The binder, an antibody Fv, covered a largely helical surface of Ync from Pseudomonadota, where hydrophobic side chains lay among charged ones, with loops at the edges. Every structure and binding effect described here was predicted by computation, not measured.

Target: MAFADVYKKQVALLLRVLPFVTDEECFALKGGTAINLFVRDMPRLSVDIDLTYVPVAPRAESLADIDAAMKRIVGKIEEKIPGAQVHETQKEGAIVKLVVRSQNVQIKIEVTPVLRGCVGVLAAC

Starting Fv, numbered sequentially along each chain: VH: EVQLVESGGGLVQPGGSLRLSCAASGFTVKVYIDHWVRQAPGKGLEWVASITPILNFTSYADSVKGRFTISADTSKNTAYLQMNSLRAEDTAVYYCARTNLSGKSPNPKPSFGTFDYWGQGTLVTVSS VL: DIQMTQSPSSLSASVGDRVTITCRASQSIYSDLAWYQQKPGKAPKLLIYSASTLQSGVPSRFSGSRSGTDFTLTISSLQPEDFATYYCQQDYDLDWTFGQGTKVEIK

The two are predicted to dock like this:
């Protein structure tokens, strides 16, 4: 598979997943779009979607909201993206990271819990 | 409500250049794809180029690679198609179209890539 | 590139007829297929997305189906306003390929 074809598959996976992420109003994209691609002589492409939890709430409540939102995202990915595999990473009982794999490419979704990273509801931070 | 309006079409000689604009208004989504689709007289639809501004990612049909450049100015809600080295076979009506990817609209989309919104088209004629 | 082969290129039918248009993808695209209607002098209009889901405001006489890589648009009872050209489009990859179109003429 040519490098350009792998990159196109990476972007396609990202575009399929992004709407599920942006549907979650409790998340905002950190400081502009933090999408990182890794290209090396042994190519492994990964796109990082970095999120901030927007609501101001106690830590336990915030972690519960994050976990619920991430579970909804996982459910939509597994329902609507055939063959996608999702790996979850937890912190203090809440899902804070997802790695989504499909067709030999992957994306990563990460949430920074319990911080003020953004002003406004829909702003990309 | 929502609207896409093309401009910049006209008559140009072979080898010439032209820039099309697609002005968007009324859209509130953050994640979207802007497209150019052309239709030669009496012919079918041909996808030309797309841009995803949040990713700064572009795609081109093979027929226009190296000659056309799609770009966006998000501060003006406008996409552009720079067409260089124009040929007679580039003669067509050029439509802009948009795919909205964010799901908070009253019309949520189940997949990426459907062209829900279209402009009226602008005619490009490449002729001596 | 994913190629979309649409057939027939044109057809004539009477009001009330059942009309079937087919589109074949050159590879699996799952259900990532849309159907558009275009009337003369107008921009295309989205009819169906995800192979079988009607866009809001589209009459229920339109339906779409999938069998493997074969996709079908059906008009169950053709109306005079259905005179148009119909296009399929794959939205599986980032090369958004259209079929060649099917012109529907009403007798």
């Amino acid at each position: 598979m040519a490098f350009a074809d792998v990159y196109k598959k990476q972007v396609a996976l990202l575009l399929r997943v992004l709407p599920f992420v942006t549907d979650e109003e409790c998340f905002a994209l950190k400081g502009g779009t933090a999408i990182n691609l890794f290209v090396r002589d042994m190519p492994r492409l990964s796109v990082d979607i970095d999120l901030t939890y927007v609501p101001v709430a106690p830590r336990a409540e915030s972690l519960a909201d994050i976990d619920a939102a991430m579970k909804r995202i996982v459910g939509k990915i597994e329902e609507k993206i055939p063959g996608a595999q999702v790996h979850e990473t937890q912190k203090e009982g809440a899902i804070v990271k997802l790695v989504v794999r499909s067709q030999n490419v992957q994306i990563k979704i990460e949430v920074t819990p319990v911080l003020r990273g953004c002003v406004g509801v829909l702003a990309a931070c | 409500e929502v609207q896409l309006v093309e401009s910049g079409g006209g008559l140009v000689q072979p080898g010439g250049s032209l820039r099309l604009s697609c002005a968007a208004s009324g859209f509130t989504v953050k994640v979207y794809i802007d497209h150019w689709v052309r239709q030669a007289p009496g012919k079918g639809l041909e996808w030309v180029a797309s841009i995803t501004p949040i990713l700064n990612f572009t795609s081109y049909a093979d027929s226009v690679k190296g000659r056309f450049t799609i770009s966006a100015d998000t501060s003006k809600n406008t996409a552009y198609l720079q067409m260089n080295s124009l040929r007679a076979e580039d003669t067509a009506v050029y439509y802009c179209a948009r795919t909205n990817l964010s799901g908070k609209s009253p019309n949520p989309k189940p997949s990426f890539g459907t062209f829900d919104y279209w402009g009226q088209g602008t005619l490009v004629t490449v002729s001596s | 590139d994913i190629q979309m082969t649409q057939s027939p290129s044109s057809l004539s039918a009477s009001v009330g007829d059942r009309v079937t248009i087919t589109c074949r993808a050159s590879q699996s695209i799952y259900s990532d297929l849309a159907w558009y209607q275009q009337k003369p002098g107008k921009a295309p209009k989205l009819l169906i997305y995800s192979a079988s889901t009607l866009q809001s405001g589209v009459p229920s006489r339109f339906s779409g189906s999938r069998s493997g890589t074969d996709f079908t648009l059906t008009i169950s009872s053709l109306q005079p306003e259905d005179f148009a050209t119909y296009y399929c489009q794959q939205d599986y990859d980032l090369d958004w390929t259209f079929g060649q179109g099917t012109k529907v003429e009403i007798k």

## Variant 1

Heavy-chain p.Ile33Phe with p.Phe112Glu made predicted binding much weaker. In the parent sequence, Phe112 had rested against target Ala12, Leu15 and Arg16, while Ile33 grazed Leu15. No reliable pose emerged for the variant. A charge beside that hydrophobic patch was probably costly, although the larger ring at 33 may also have interfered.

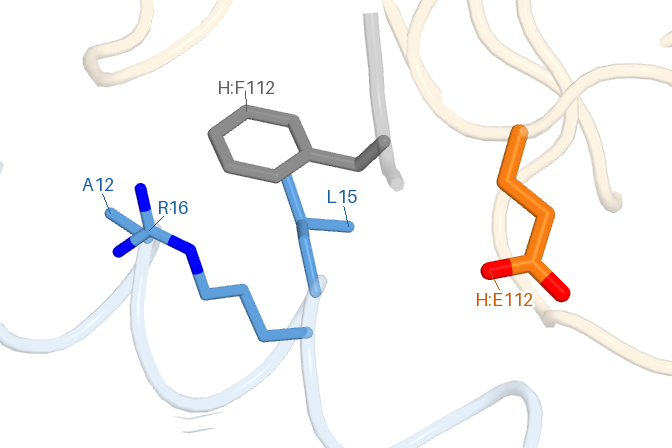
Heavy-chain p.Phe112Glu overlaid on the parent's pose near target Ala12, Leu15 and Arg16, with the old side chain gray, the new one orange and target residues blue. These views use one predicted model apiece and draw its polar contacts as dashes; a bond that most other predictions lack is treated as absent in the text.

## Variant 2

Heavy-chain p.Phe112Tyr plus light-chain p.Leu94Glu ranked far lower. Leu94 had lain across target Lys8, Val11 and Ala12, and this variant could not be placed confidently either. Both swaps added polarity, and a carboxylate would plausibly suit valine and alanine poorly.

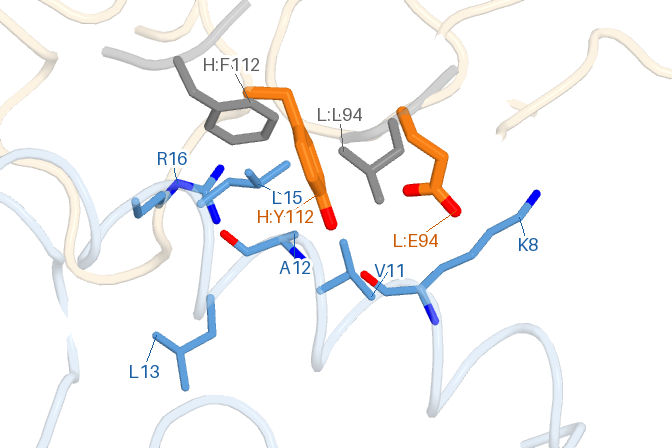
Light-chain p.Leu94Glu and heavy-chain p.Phe112Tyr overlaid on the parent's pose beside target Lys8, Val11, Ala12, Leu15 and Arg16.

## Variant 3

Heavy-chain p.Val31Ala and p.Ile54Arg were together predicted to impair binding. Valine had reached target Leu18 and Thr22, whereas the shorter alanine held no steady contact. Arg54 leaned on target Leu29 more than isoleucine had, but heavy-chain Leu55 left target Ile35 and heavy-chain Gly103 lost its backbone hydrogen bond to target Asp23.

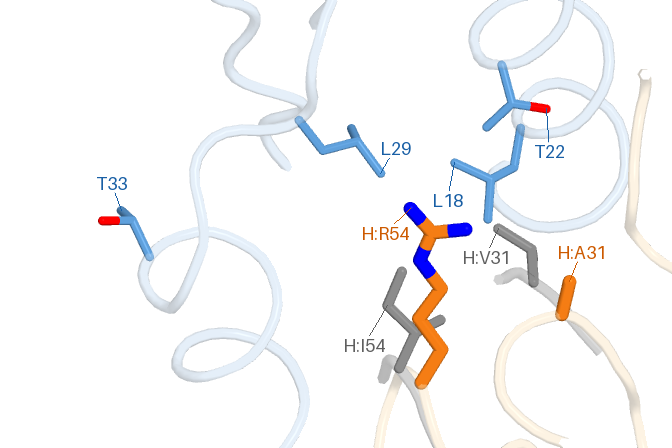
Heavy-chain p.Ile54Arg and p.Val31Ala with target Leu18, Thr22, Leu29 and Thr33.

## Variant 4

With heavy-chain p.Ile54Val and p.Lys104Asp, predicted binding was essentially unchanged. Val54 remained a light hydrophobic contact. Asp104 gave up lysine's salt bridge to target Glu25 and sat near the like-charged Asp23. New contacts, including heavy-chain Lys30 on target Thr22, may have compensated.

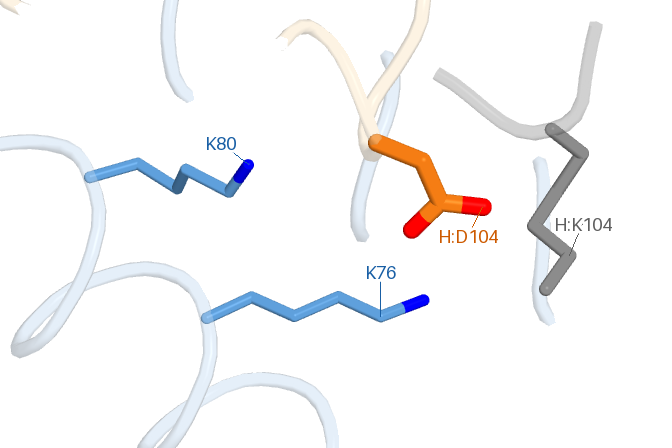
Heavy-chain p.Lys104Asp with target Lys76 and Lys80, the old binder overlaid on the new pose.

## Variant 5

Heavy-chain p.Phe112Tyr, now paired with light-chain p.Asp95Trp, was predicted to be harmless. Tyr112 only brushed target Arg16, and Trp95 replaced a salt bridge to target Lys8 with packing against it. Since tyrosine was tolerated here, p.Leu94Glu became the likelier cause of variant 2's drop.

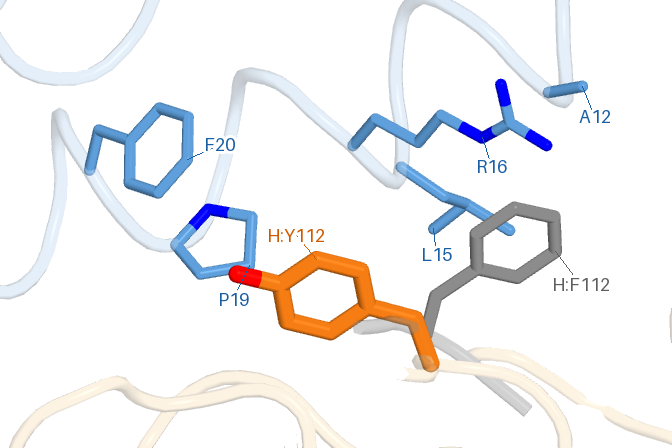
Heavy-chain p.Phe112Tyr among target Ala12, Leu15, Arg16, Pro19 and Phe20.

## Variant 6

The modelled interaction got stronger with heavy-chain p.Leu101Ile and p.Ser102Thr. Leu101 had met only target Pro19, while isoleucine also reached Leu15 and Leu18. Ser102 had skimmed the surface, but threonine, with its extra methyl, settled on target Leu18 and Thr22. These beta-branched residues seemed to fit the helix more closely, despite the loss of heavy-chain Gly103's hydrogen bond. Both entered the parent sequence.

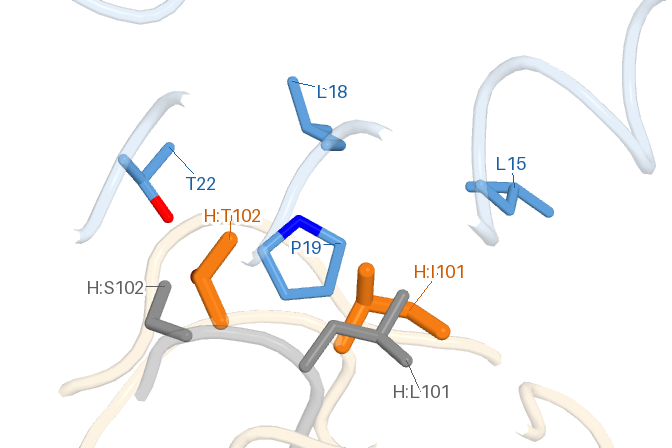
Heavy-chain p.Leu101Ile and p.Ser102Thr against target Leu15, Leu18, Pro19 and Thr22.

## Variant 7

Heavy-chain p.Thr52Ser with p.Ile54Asn was predicted to impair binding severely. Thr52 had lightly touched target Leu15, and Ile54 target Thr33 and Ile35; neither replacement kept a steady contact. Removing nonpolar surface may have loosened this loop, though such faint contacts hardly explained so large a drop.

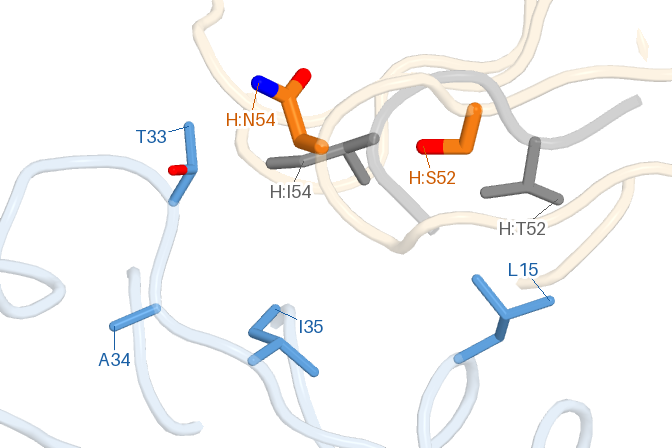
Heavy-chain p.Ile54Asn and p.Thr52Ser near target Leu15, Thr33, Ala34 and Ile35.

## Variant 8

Predicted binding was much weaker after heavy-chain p.Leu55Tyr and p.Pro110Gln. Leu55 had nestled among target Leu14, Ile35 and Leu37. Tyrosine left Ile35 but added Leu15, Leu18 and Phe38, while Gln110 leaned on target Lys80. Meanwhile, heavy-chain Ile101 and Thr102 both lost target Leu18. Tyrosine may have displaced them, or losing proline may have relaxed their loop.

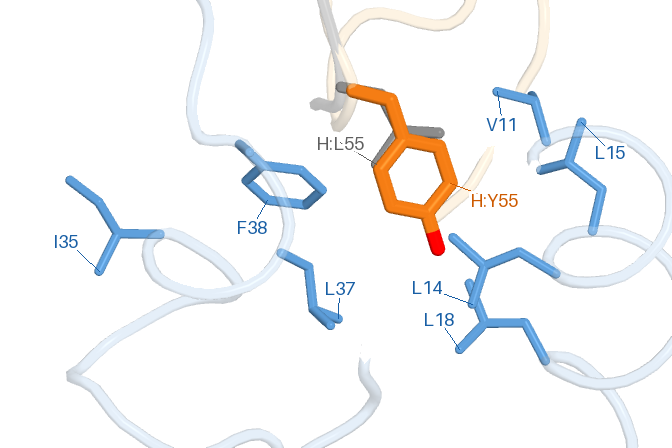
Heavy-chain p.Leu55Tyr among target Leu14, Leu15, Leu18, Ile35, Leu37 and Phe38.

## Variant 9

Heavy-chain p.Leu55Phe and light-chain p.Tyr92Leu ranked about level with the parent sequence. Phe55 stayed on target Leu14 and Ile35, exchanging Leu37 for Leu15, so a purely hydrophobic ring apparently fitted. Leu92 lost tyrosine's hydrogen bond to target Gln103 but kept the backbone bond to Arg16.

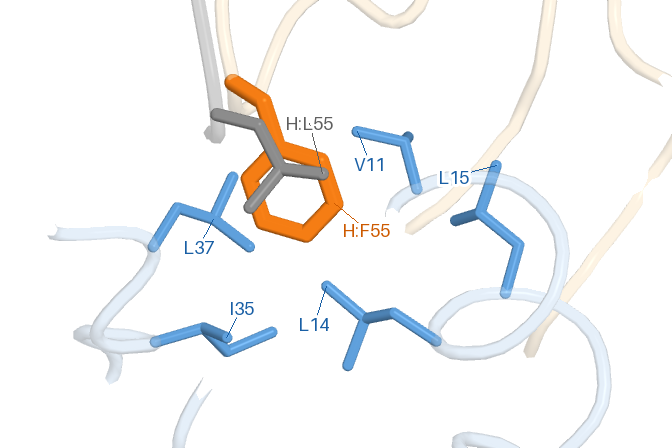
Heavy-chain p.Leu55Phe with target Val11, Leu14, Leu15, Ile35 and Leu37.

## Variant 10

Light-chain p.Asp91Ser plus p.Tyr92Arg weakened the modelled interaction. Both positions kept their backbone hydrogen bonds to target Arg16, but Arg92 brought a positive charge close to it and lost target Gln103. The pose shifted, perhaps through repulsion, and heavy-chain Val31 and Ile101 came off target Leu18.

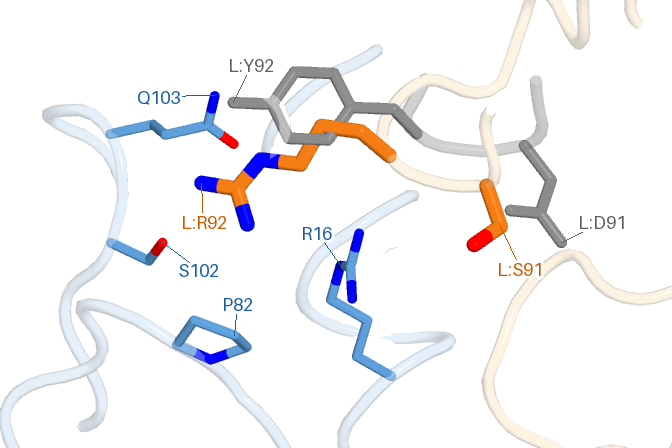
Light-chain p.Tyr92Arg and p.Asp91Ser near target Arg16, Pro82 and Gln103.

## Variant 11

Combining heavy-chain p.Ile101Val with light-chain p.Tyr92Arg was predicted to be harmful. The smaller valine kept target Pro19 but fell short of Leu15 and Leu18, and neighbouring Thr102 lost its packing. Arg92 bonded to target Gln103, yet again sat near Arg16, this time without the backbone bond. Either swap could have been responsible.

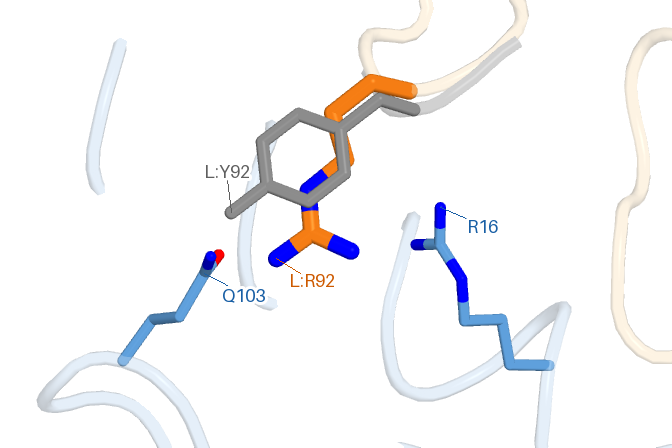
Light-chain p.Tyr92Arg beside target Arg16 and Gln103.

## Variant 12

Heavy-chain p.Phe57Tyr and light-chain p.Tyr92Ser left predicted binding about where it was. Tyr57 retained target Tyr7 and Val11 but not Lys8. Ser92 kept only the backbone bond to target Arg16, suggesting again that the Gln103 contact was dispensable.

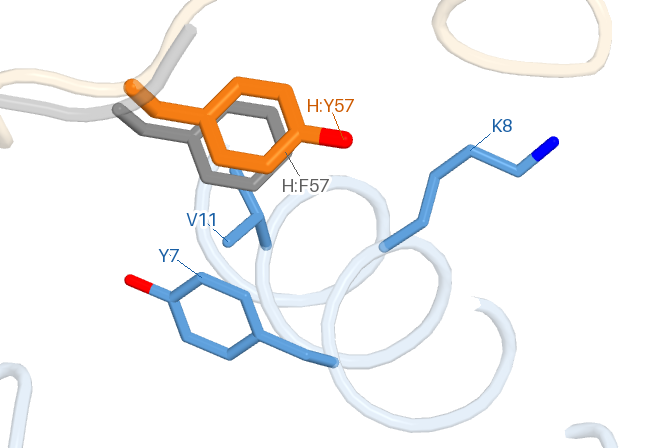
Heavy-chain p.Phe57Tyr against target Tyr7, Lys8 and Val11.

## Variant 13

Heavy-chain p.Leu55Gln with p.Ser111Tyr ranked far below the parent sequence. No dependable pose was found. An amide probably suited leucine's site among target Leu14, Ile35 and Leu37 poorly, though tyrosine might also have crowded the spot where Ser111 had grazed target Arg16.

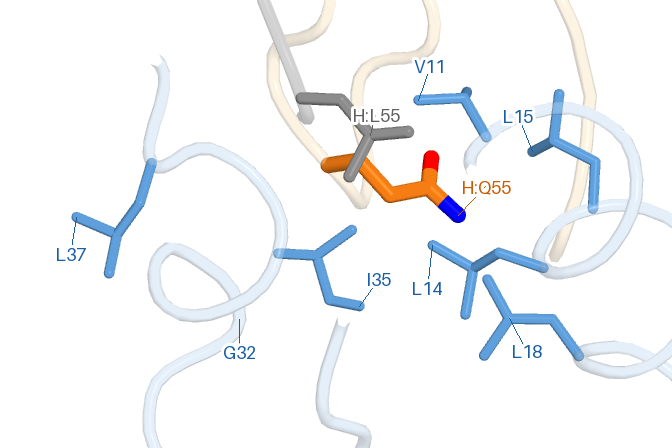
Heavy-chain p.Leu55Gln surrounded by target Val11, Leu14, Leu15, Ile35 and Leu37.

## Variant 14

Heavy-chain p.Phe57Tyr with light-chain p.Asp91Asn was predicted to improve binding. Tyr57 covered target Tyr7, Lys8 and Val11 as phenylalanine had, and the neutral Asn91 preserved the backbone bond to target Arg16. Heavy-chain Thr52 gained packing on target Leu15, but the contacts otherwise offered little explanation. Both swaps joined the parent sequence.

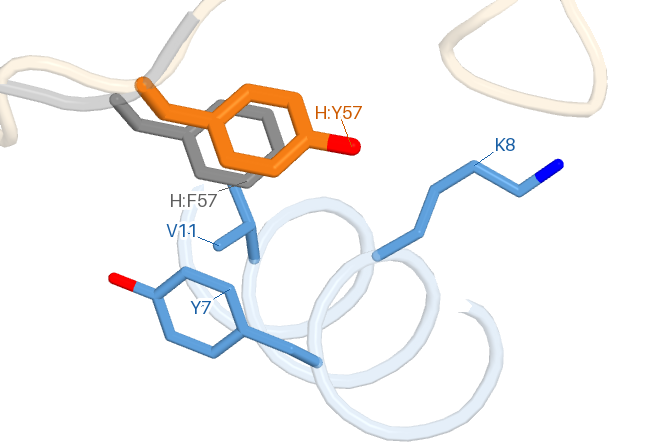
Heavy-chain p.Phe57Tyr alongside target Tyr7, Lys8 and Val11.

## Variant 15

After heavy-chain p.Ile101Phe and p.Lys104Asp, the modelled interaction got weaker. Phe101 kept target Leu15 but lost Pro19, and Asp104 gave up the salt bridge to target Glu25. The pose moved and heavy-chain Thr102 left target Leu18 and Thr22, possibly because the ring was too bulky.

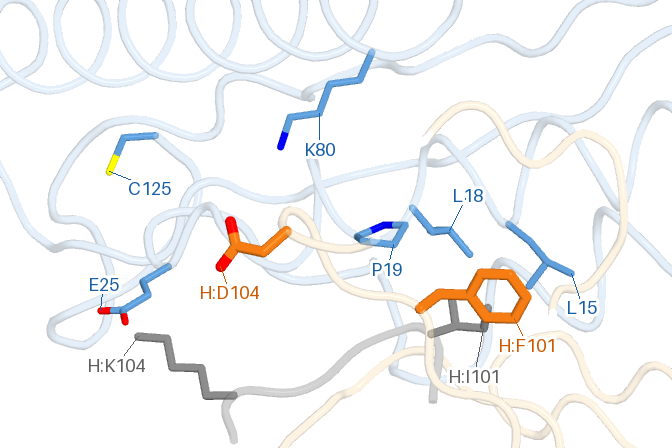
Heavy-chain p.Ile101Phe and p.Lys104Asp with target Leu15, Leu18, Pro19, Glu25 and Lys80.

## Variant 16

Heavy-chain p.Thr102Ser with p.Lys104Asp ranked lower. Serine merely brushed target Pro19, where threonine had held Leu18 and Thr22, and Asp104 found no steady partner. The pose shifted, and light-chain Asn91 lost its bond to target Arg16. Because p.Lys104Asp had been tolerated in variant 4, the missing methyl plausibly mattered, although that parent differed.

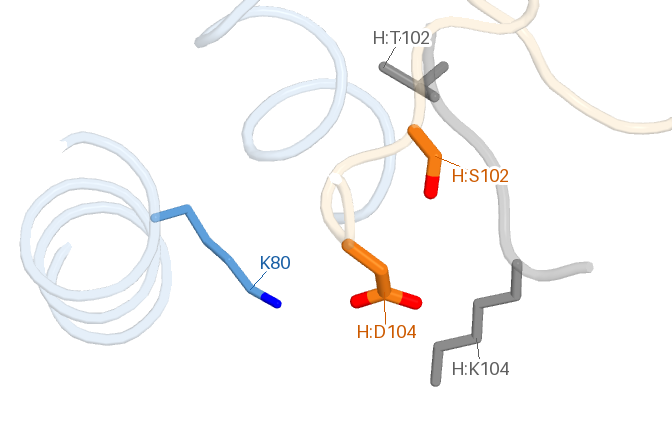
Heavy-chain p.Lys104Asp and p.Thr102Ser with target Lys80, the old binder overlaid on the new pose.

## What the predictions favored

Variant 14 was the best overall, carrying heavy-chain p.Phe57Tyr, p.Leu101Ile and p.Ser102Thr with light-chain p.Asp91Asn. Its predicted binding was much stronger than the starting design's, with moderate confidence in the interface.

Final Fv: VH: EVQLVESGGGLVQPGGSLRLSCAASGFTVKVYIDHWVRQAPGKGLEWVASITPILNYTSYADSVKGRFTISADTSKNTAYLQMNSLRAEDTAVYYCARTNITGKSPNPKPSFGTFDYWGQGTLVTVSS VL: DIQMTQSPSSLSASVGDRVTITCRASQSIYSDLAWYQQKPGKAPKLLIYSASTLQSGVPSRFSGSRSGTDFTLTISSLQPEDFATYYCQQNYDLDWTFGQGTKVEIK

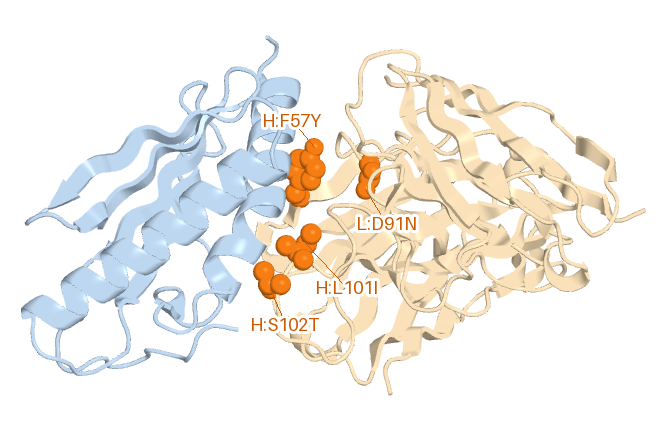
The final complex, with the target pale blue, the binder pale orange and side chains differing from the start as orange spheres.

Since swaps came in pairs, individual preferences remained inferences. The predictions favored close hydrophobic cover of the target helix from Val11 to Thr22: isoleucine and threonine at heavy-chain 101 and 102, valine at heavy-chain 31, aromatic rings at heavy-chain 57 and 112, and leucine at light-chain 94. The neighbouring patch around target Ile35 suited isoleucine or valine at heavy-chain 54, and leucine or phenylalanine at 55.

Target Arg16 was held by light-chain Asp32 and the backbone of light-chain 91 and 92, with Asn91 in the best design and varied neutral side chains tolerated at 92. Salt bridges to target Lys8 and Glu25 appeared more negotiable. The predictions argued against arginine beside target Arg16, charged or amide side chains on the hydrophobic patches, tyrosine at heavy-chain 55, and shrinking or enlarging heavy-chain Ile101.